Fitting a minibinder to ribosomal protein bL9c

How can a small helical protein cover a surface that mixes oily side chains with lysines and exposed backbone? That is the problem at this site on large ribosomal subunit protein bL9c from Florideophyceae, where burying nonpolar surface risks stranding the polar groups beside it. All structures and outcomes here come from computational prediction, and real binding may differ.

Target sequence: MKNKITVILKKNLANLGSIGTVVKVSSGYAFNYLIPRDFAQLATQGSLKHHKMFLDMKQQKLDEIQDKLQASAQKFNKISKISVKKKVGNNNQIFGSVNDKEIISKLFSITGEKLEKKNIYLPNIKALGIYNLNIIFTSDIQVSMKLQILPFFA

Starting binder: GEEFKKFVKRALRLFKNGDLKEALKMIEKEFERLEGEDDYYDEEFYILLALYAAVKKRIKEEEEKKKKKK

Modelled complex:
């Protein structure tokens, strides 16, 4: 009958799991290999309680980040549309391209929130029209609004 | 809407009469109205785009005709 003991991993170990995982292993493996090499620590009542506290703190930090992103996203949900003016050639074709920096600047003036380029998803815009602007904070937190491309009158 | 229909009727009359610069001014003013409007129909915006393209095309064609006569 093999003796199994519980250890908390201190390193990512391909056969056992990621750092912080609680696993059961043979006592020989733990005491002769994992623990001496600082790859794991013995799971005592104290170390398991400390590990639980660490996981709870990490989860709390993730929840705080999510709440801040949700609050930021709410400022954009009130915007139904924005407009950008571009020089126009033949058949309503625009000169140049729609710049992410333009969009970020307009949204900052409305919301007070400065977005990064990685948050903004624009289609390839070559003409006057109505397009969808998507702002993605996380896979779960997204905002959409209309983007009107209007002619610039010189 | 009813106001947009009146706008289109007036713009087409100017276009048919050859008052192209006045038609263009009306269309440009309508684009500025739409920039400030939260509620509008996408269909009206695309009608406005079609009018704008048509008026600009005809202005360009008439300017090219005047150049060739000189």
């Amino acid at each position: 009958m093999k003796n199994k003991i519980t250890v908390i991993l201190k390193k990512n170990l391909a056969n056992l799991g990621s750092i912080g995982t609680v696993v059961k292993v043979s006592s020989g493996y733990a005491f002769n290999y994992l623990i001496p090499r600082d790859f794991a620590q013995l799971a005592t009542q104290g170390s398991l309680k400390h590990h639980k506290m660490f996981l709870d703190m990490k989860q709390q930090k993730l929840d705080e980040i999510q709440d801040k992103l949700q609050a930021s996203a709410q400022k954009f949900n009130k915007i139904s549309k924005i407009s950008v003016k571009k020089k126009v050639g033949n058949n309503n074709q625009i000169f140049g391209s729609v710049n992410d920096k333009e969009i970020i600047s307009k949204l900052f003036s409305i919301t007070g929130e400065k977005l990064e380029k990685k948050n903004i998803y624009l289609p390839n815009i070559k003409a006057l029209g109505i397009y969808n602007l998507n702002i993605i904070f996380t896979s779960d937190i997204q905002v959409s609004m209309k983007l009107q491309i209007l002619p610039f009158f010189a | 809407g009813e106001e947009f229909k009146k706008f289109v009727k007036r713009a087409l009359r100017l276009f048919k009469n050859g008052d192209l610069k006045e038609a263009l001014k009306m269309i440009e003013k309508e684009f500025e109205r739409l920039e400030g409007e939260d509620d509008y129909y996408d269909e009206e915006f695309y009608i406005l785009l079609a009018l704008y393209a048509a008026v600009k095309k005809r202005i360009k064609e008439e300017e090219e005709k005047k150049k060739k006569k000189k």

The binder has 70 residues, so every higher residue number belongs to the target. Binder helix 2 and the following loop run past target F153, P151, L150, K85 and K81, while helix 3 covers L128, G129 and I130 and reaches the loop from V88 to N92. Each step mutates the incumbent, the best design so far, and is compared with it.

Q: What happens when the starting binder receives E35K, A50V and Y52R?

A: Predicted affinity falls sharply, and the start remains the incumbent. Binder E35 forms a salt bridge with target K85, Y52 lies against L128, P151 and F153, and A50 only grazes N92. The variant has no reliable pose, so its contacts are unknown. Placing lysine near lysine and arginine on a nonpolar patch are both plausible causes.

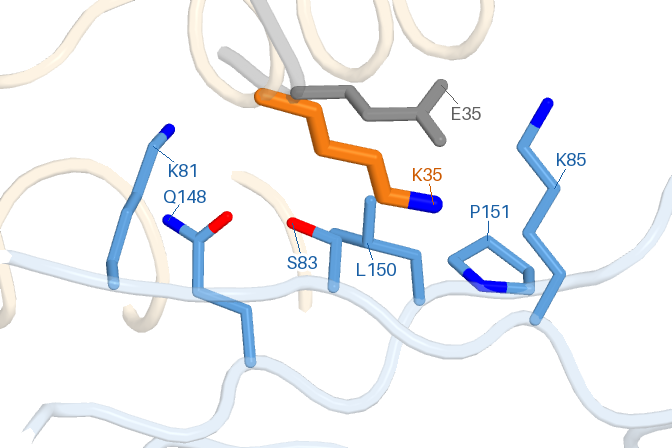
E35K, laid onto the earlier pose near target K81, K85 and L150, with the old side chain gray, the new one orange and target residues blue. Each close-up shows one of several predicted models, with close polar atoms joined by dashes; the text counts only contacts that most of the models share.

Q: How does L34F, in helix 2, fare?

A: It is predicted to boost binding and becomes the incumbent. Either residue hydrogen-bonds to target K81 through its backbone. Elsewhere, binder F45 gains packing on Q148 and E35 on K85, while some hydrogen bonds to K81 and Q148 disappear. The larger ring may settle its neighbors differently, but its own contacts do not explain the gain.

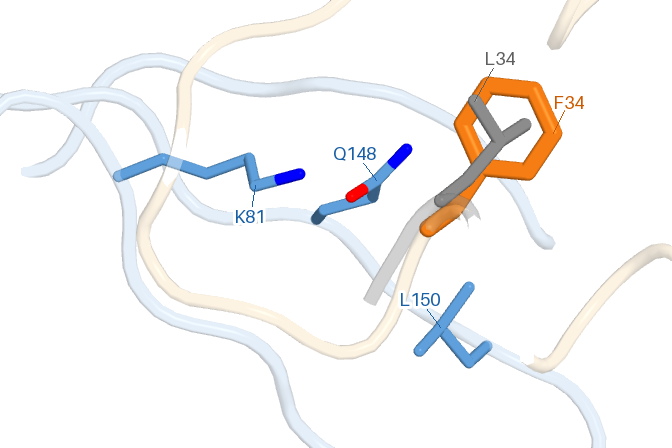
L34F near target K81, Q148 and L150.

Q: What do E28R, E35L and K56G do together?

A: The modelled interaction gets weaker, so they are dropped. Binder R28 still meets target F153 and adds a hydrogen bond to N90. L35 keeps the packing on K85 and L150 but cannot form the salt bridge, and G56 has no side chain to reach the G89 backbone. The pose shifts, and Y46 loses its hydrogen bond to I130. No single mutation can be blamed.

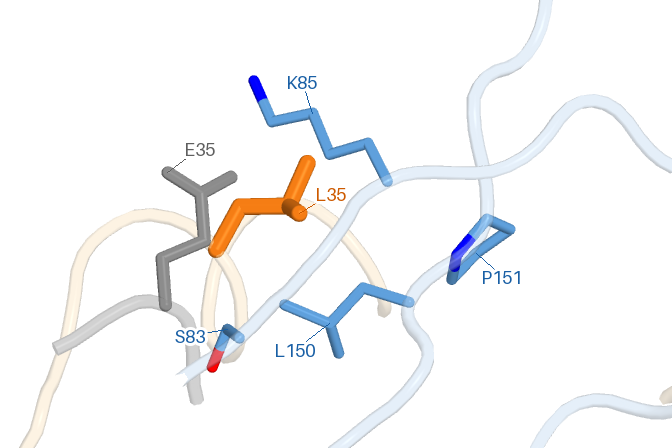
E35L near target K85, L150 and P151.

Q: What about E28N, F34Y and E37R?

A: This variant ranks worse and is discarded. Binder N28 loses target F153, Y34 exchanges the backbone bond to K81 for packing on Q148 and L150, and R37 gives up I110 and hardly reaches K81. Y52 also leaves F153, so poorer coverage of that ring may contribute.

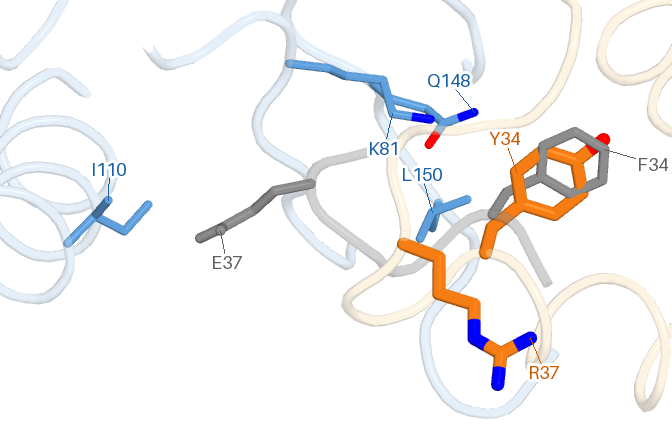
F34Y and E37R near target K81, I110, Q148 and L150.

Q: Suppose helix 2 takes G36K. What follows?

A: Predicted affinity rises, and K36 joins F34 in the incumbent. The backbone bond from binder G36 to target K81 goes, and the lysine makes little contact. However, the E35 and E37 backbones now bond to K81, and Y40 packs against it. Replacing flexible glycine may steady the end of the helix and position these neighbors.

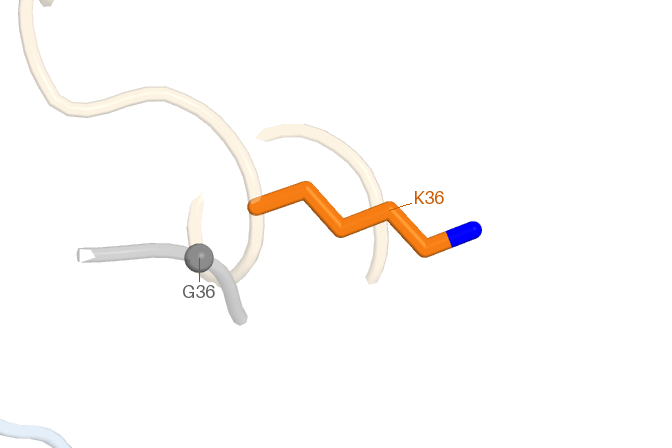
G36K, with no target residue close enough to draw.

Q: What does E28R do alone?

A: It is predicted to be neutral and is not kept. Glutamate and arginine both rest on target F153, suggesting that a long side chain matters more here than its charge. Binder K56 regains a bond to the G89 backbone, without evident benefit.

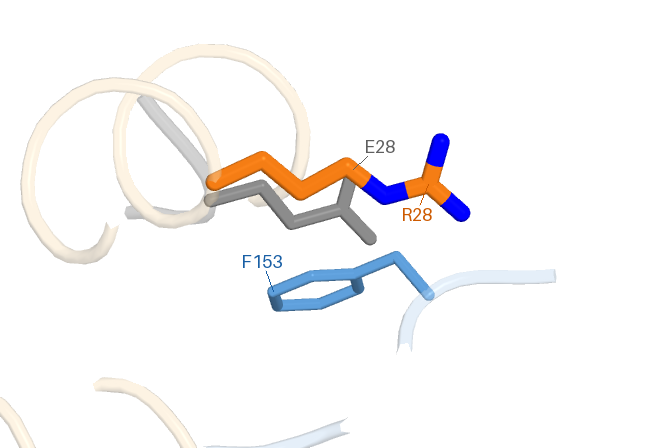
E28R beside target F153.

Q: Does D42E, in helix 3, change anything?

A: Predicted affinity holds about level, and D42 stays. Both acids pack on target I130 and form a salt bridge with K146, whose flexible side chain can presumably accommodate either length. Binder Y40 loses its hydrogen bond to Q148 at no apparent cost.

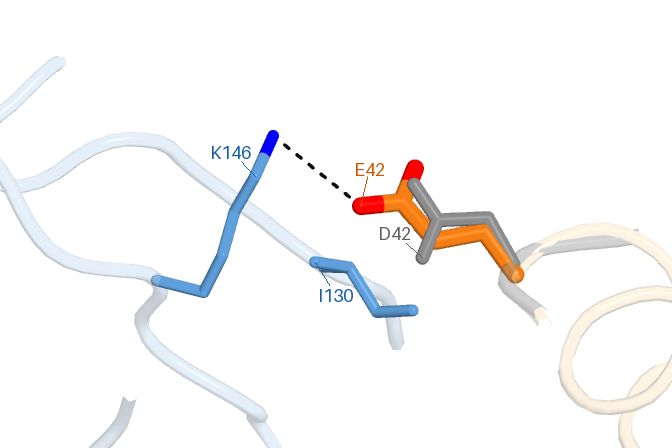
D42E beside target I130 and K146.

Q: What is the effect of K56R?

A: The variant ranks about the same, leaving the incumbent in place. Binder K56 hydrogen-bonds to the target V88 backbone. Arginine bonds to both V88 and G89 and packs on V88, but a flexible lysine may already serve this loop well enough.

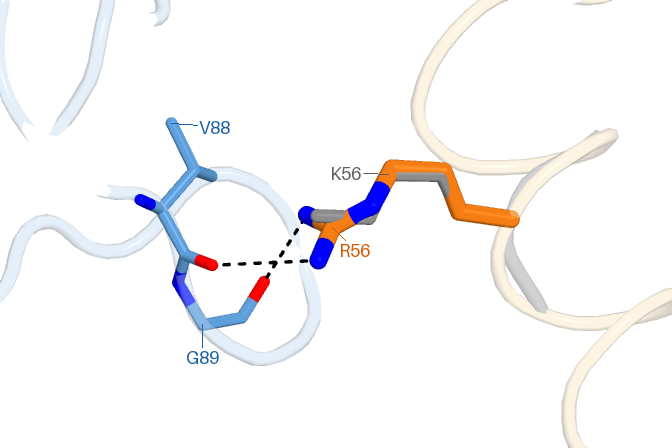
K56R beside target V88 and G89.

Q: How do E28R, D39E and Y40A work in combination?

A: They are predicted to be beneficial, and all are carried forward. Binder R28 stays on target F153, while the longer E39 reaches S80, where aspartate had no steady contact. A40 still packs on K81 and I130 and bonds to Q148 through its backbone, and F45 regains packing on Q148. Since E28R alone made no difference, the loop mutations probably supply the gain, though their shares are unknown. Removing the tyrosine ring may let the loop sit closer.

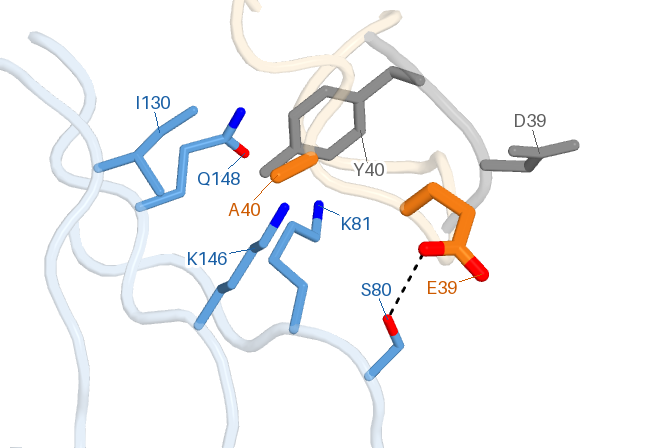
Y40A and D39E near target S80, K81, I130 and Q148, with the old binder laid onto the new pose.

Q: With that loop in place, what does D42E do?

A: The modelled interaction is essentially unchanged, so aspartate remains. Packing on target I130 and the K146 salt bridge persist, although binder A40 loses its backbone bond to Q148. Either acid appears adequate in both backgrounds.

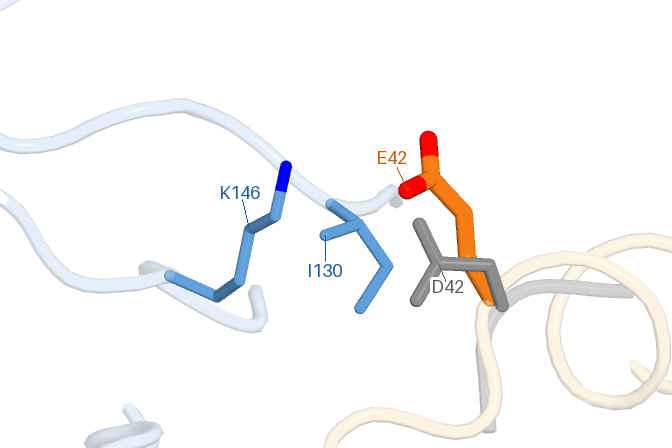
D42E with target I130 and K146.

Q: What comes of E35Q, D38S and A53E?

A: They are predicted to diminish binding greatly and are rejected. Binder Q35 reduces the salt bridge with target K85 to a hydrogen bond, although E32 picks up a bridge there. S38 gains a backbone bond to S80, and E53 bonds to the N91 and N92 backbone, where alanine had little contact. Meanwhile E39 loses S80, A40 loses its Q148 bond and Y46 stops packing on I130. The new polar contacts may come at the expense of the overall fit.

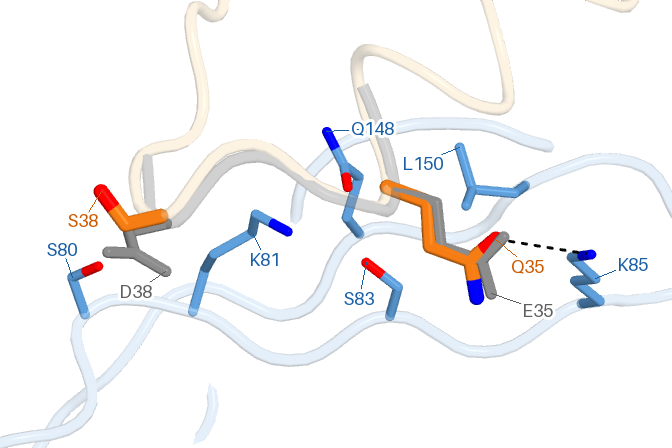
E35Q and D38S near target S80, K81, K85 and L150.

Q: How does K56R fare on the present incumbent?

A: Its predicted effect is neutral, and lysine stays. Binder K56 now bonds to the target G89 backbone, and arginine adds V88. Once more, extra hydrogen bonding brings no evident advantage, perhaps because it competes with water.

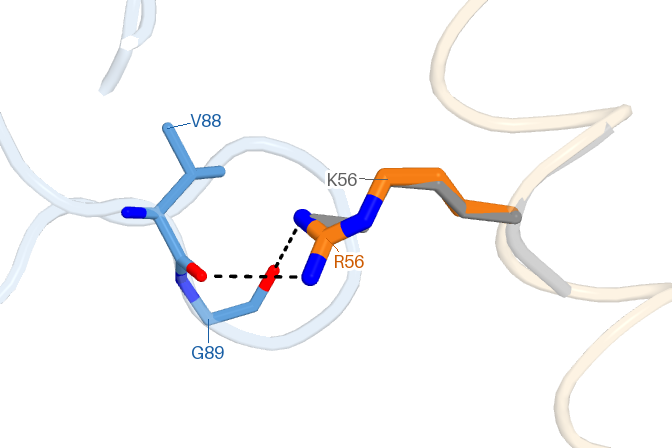
K56R with target V88 and G89.

Q: What if helix 3 takes F45N, Y52N and K60H?

A: The modelled interaction gets much weaker, and the incumbent stands. Binder F45 spans target G129, I130, Q148 and L150, whereas N45 only packs on I130 and bonds to Q148. N52 abandons L128, P151 and F153 for a hydrogen bond to N92, and H60 loses N90. Small amides probably cannot replace the nonpolar surface these rings bury, though the mutations are not tested separately.

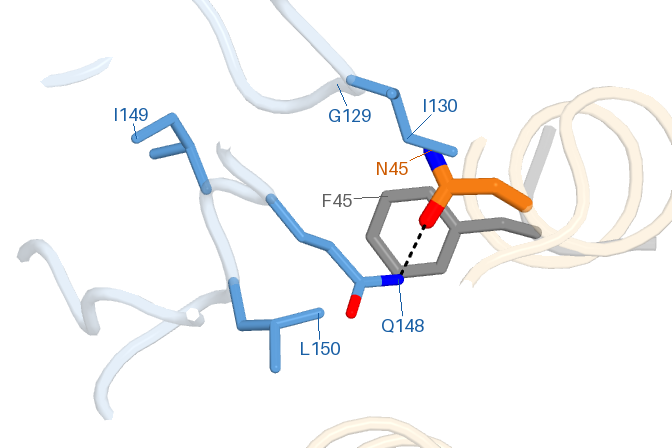
F45N near target G129, I130, Q148 and L150.

Q: What does the loop mutation D38P do?

A: It is predicted to be deleterious and is set aside. Neither residue makes much contact with target S80 or K81, yet binder E35 loses its backbone bond to K81, E39 loses S80 and A40 stops packing on K81. Proline restricts the backbone and may bend the loop away from a useful shape.

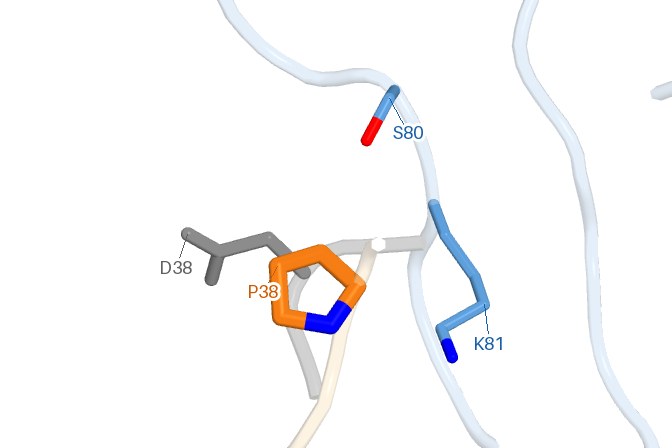
D38P near target S80 and K81.

Q: And L24R, in helix 2?

A: Predicted affinity barely moves, and L24 is retained. Neither side chain steadily contacts the target, which likely explains the tolerance. Binder D42 gains packing on target K146 without changing the ranking.

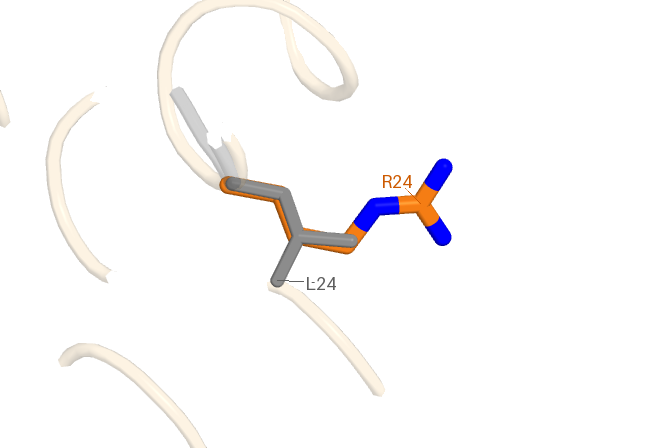
L24R, with no target residue near enough to show.

Q: What results from E35L, D38S and F45V?

A: The variant ranks far worse and is not adopted. Binder L35 packs on target K85 and L150 but loses the salt bridge and the backbone bond to K81. S38 bonds to S80 through its backbone while E39 lets go, and the small V45 keeps only I130. Lost charge pairing and thinner packing may both contribute.

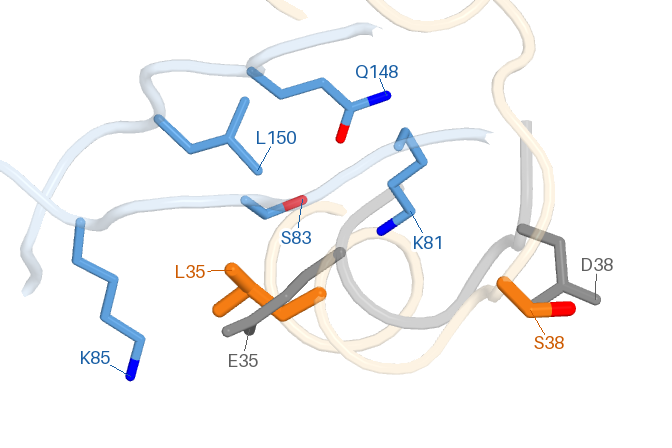
E35L and D38S near target K81, K85 and L150.

The best design carries E28R, L34F, G36K, D39E and Y40A. It ranks far better than the start, and its interface is predicted with confidence.

Final binder: GEEFKKFVKRALRLFKNGDLKEALKMIRKEFERFEKEDEAYDEEFYILLALYAAVKKRIKEEEEKKKKKK

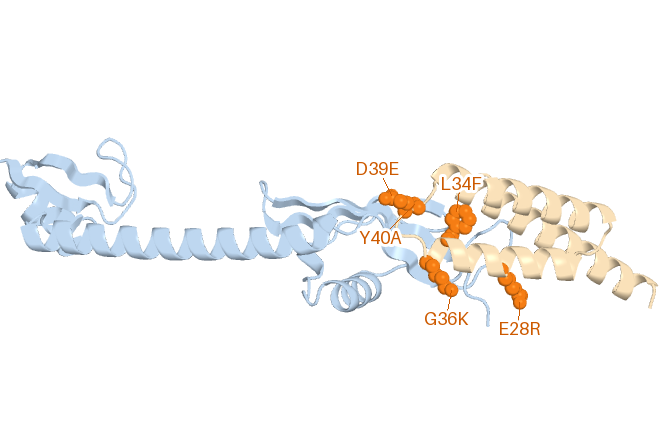
The final complex, with the target pale blue, the binder pale orange and side chains that differ from the start as orange spheres.

The predictions favor a nonpolar center: binder F31 and Y52 over target P151 and F153, L49 on L128, and F45 and Y46 over G129 and I130. Around it they favor acids, with E35 facing K85 and either aspartate or glutamate at 42 facing K146. Position 28 accepts a long side chain of either charge, 56 accepts lysine or arginine, and K60 reaches N90. Near target S80 and K81, they favor F34, K36 and the pairing of E39 with A40, with the binder backbone doing much of the bonding.

They disfavor proline at 38. Every variant that replaces E35, F45 or Y52 also ranks worse, although always alongside other mutations, so the cautious course is to keep that acid and those rings.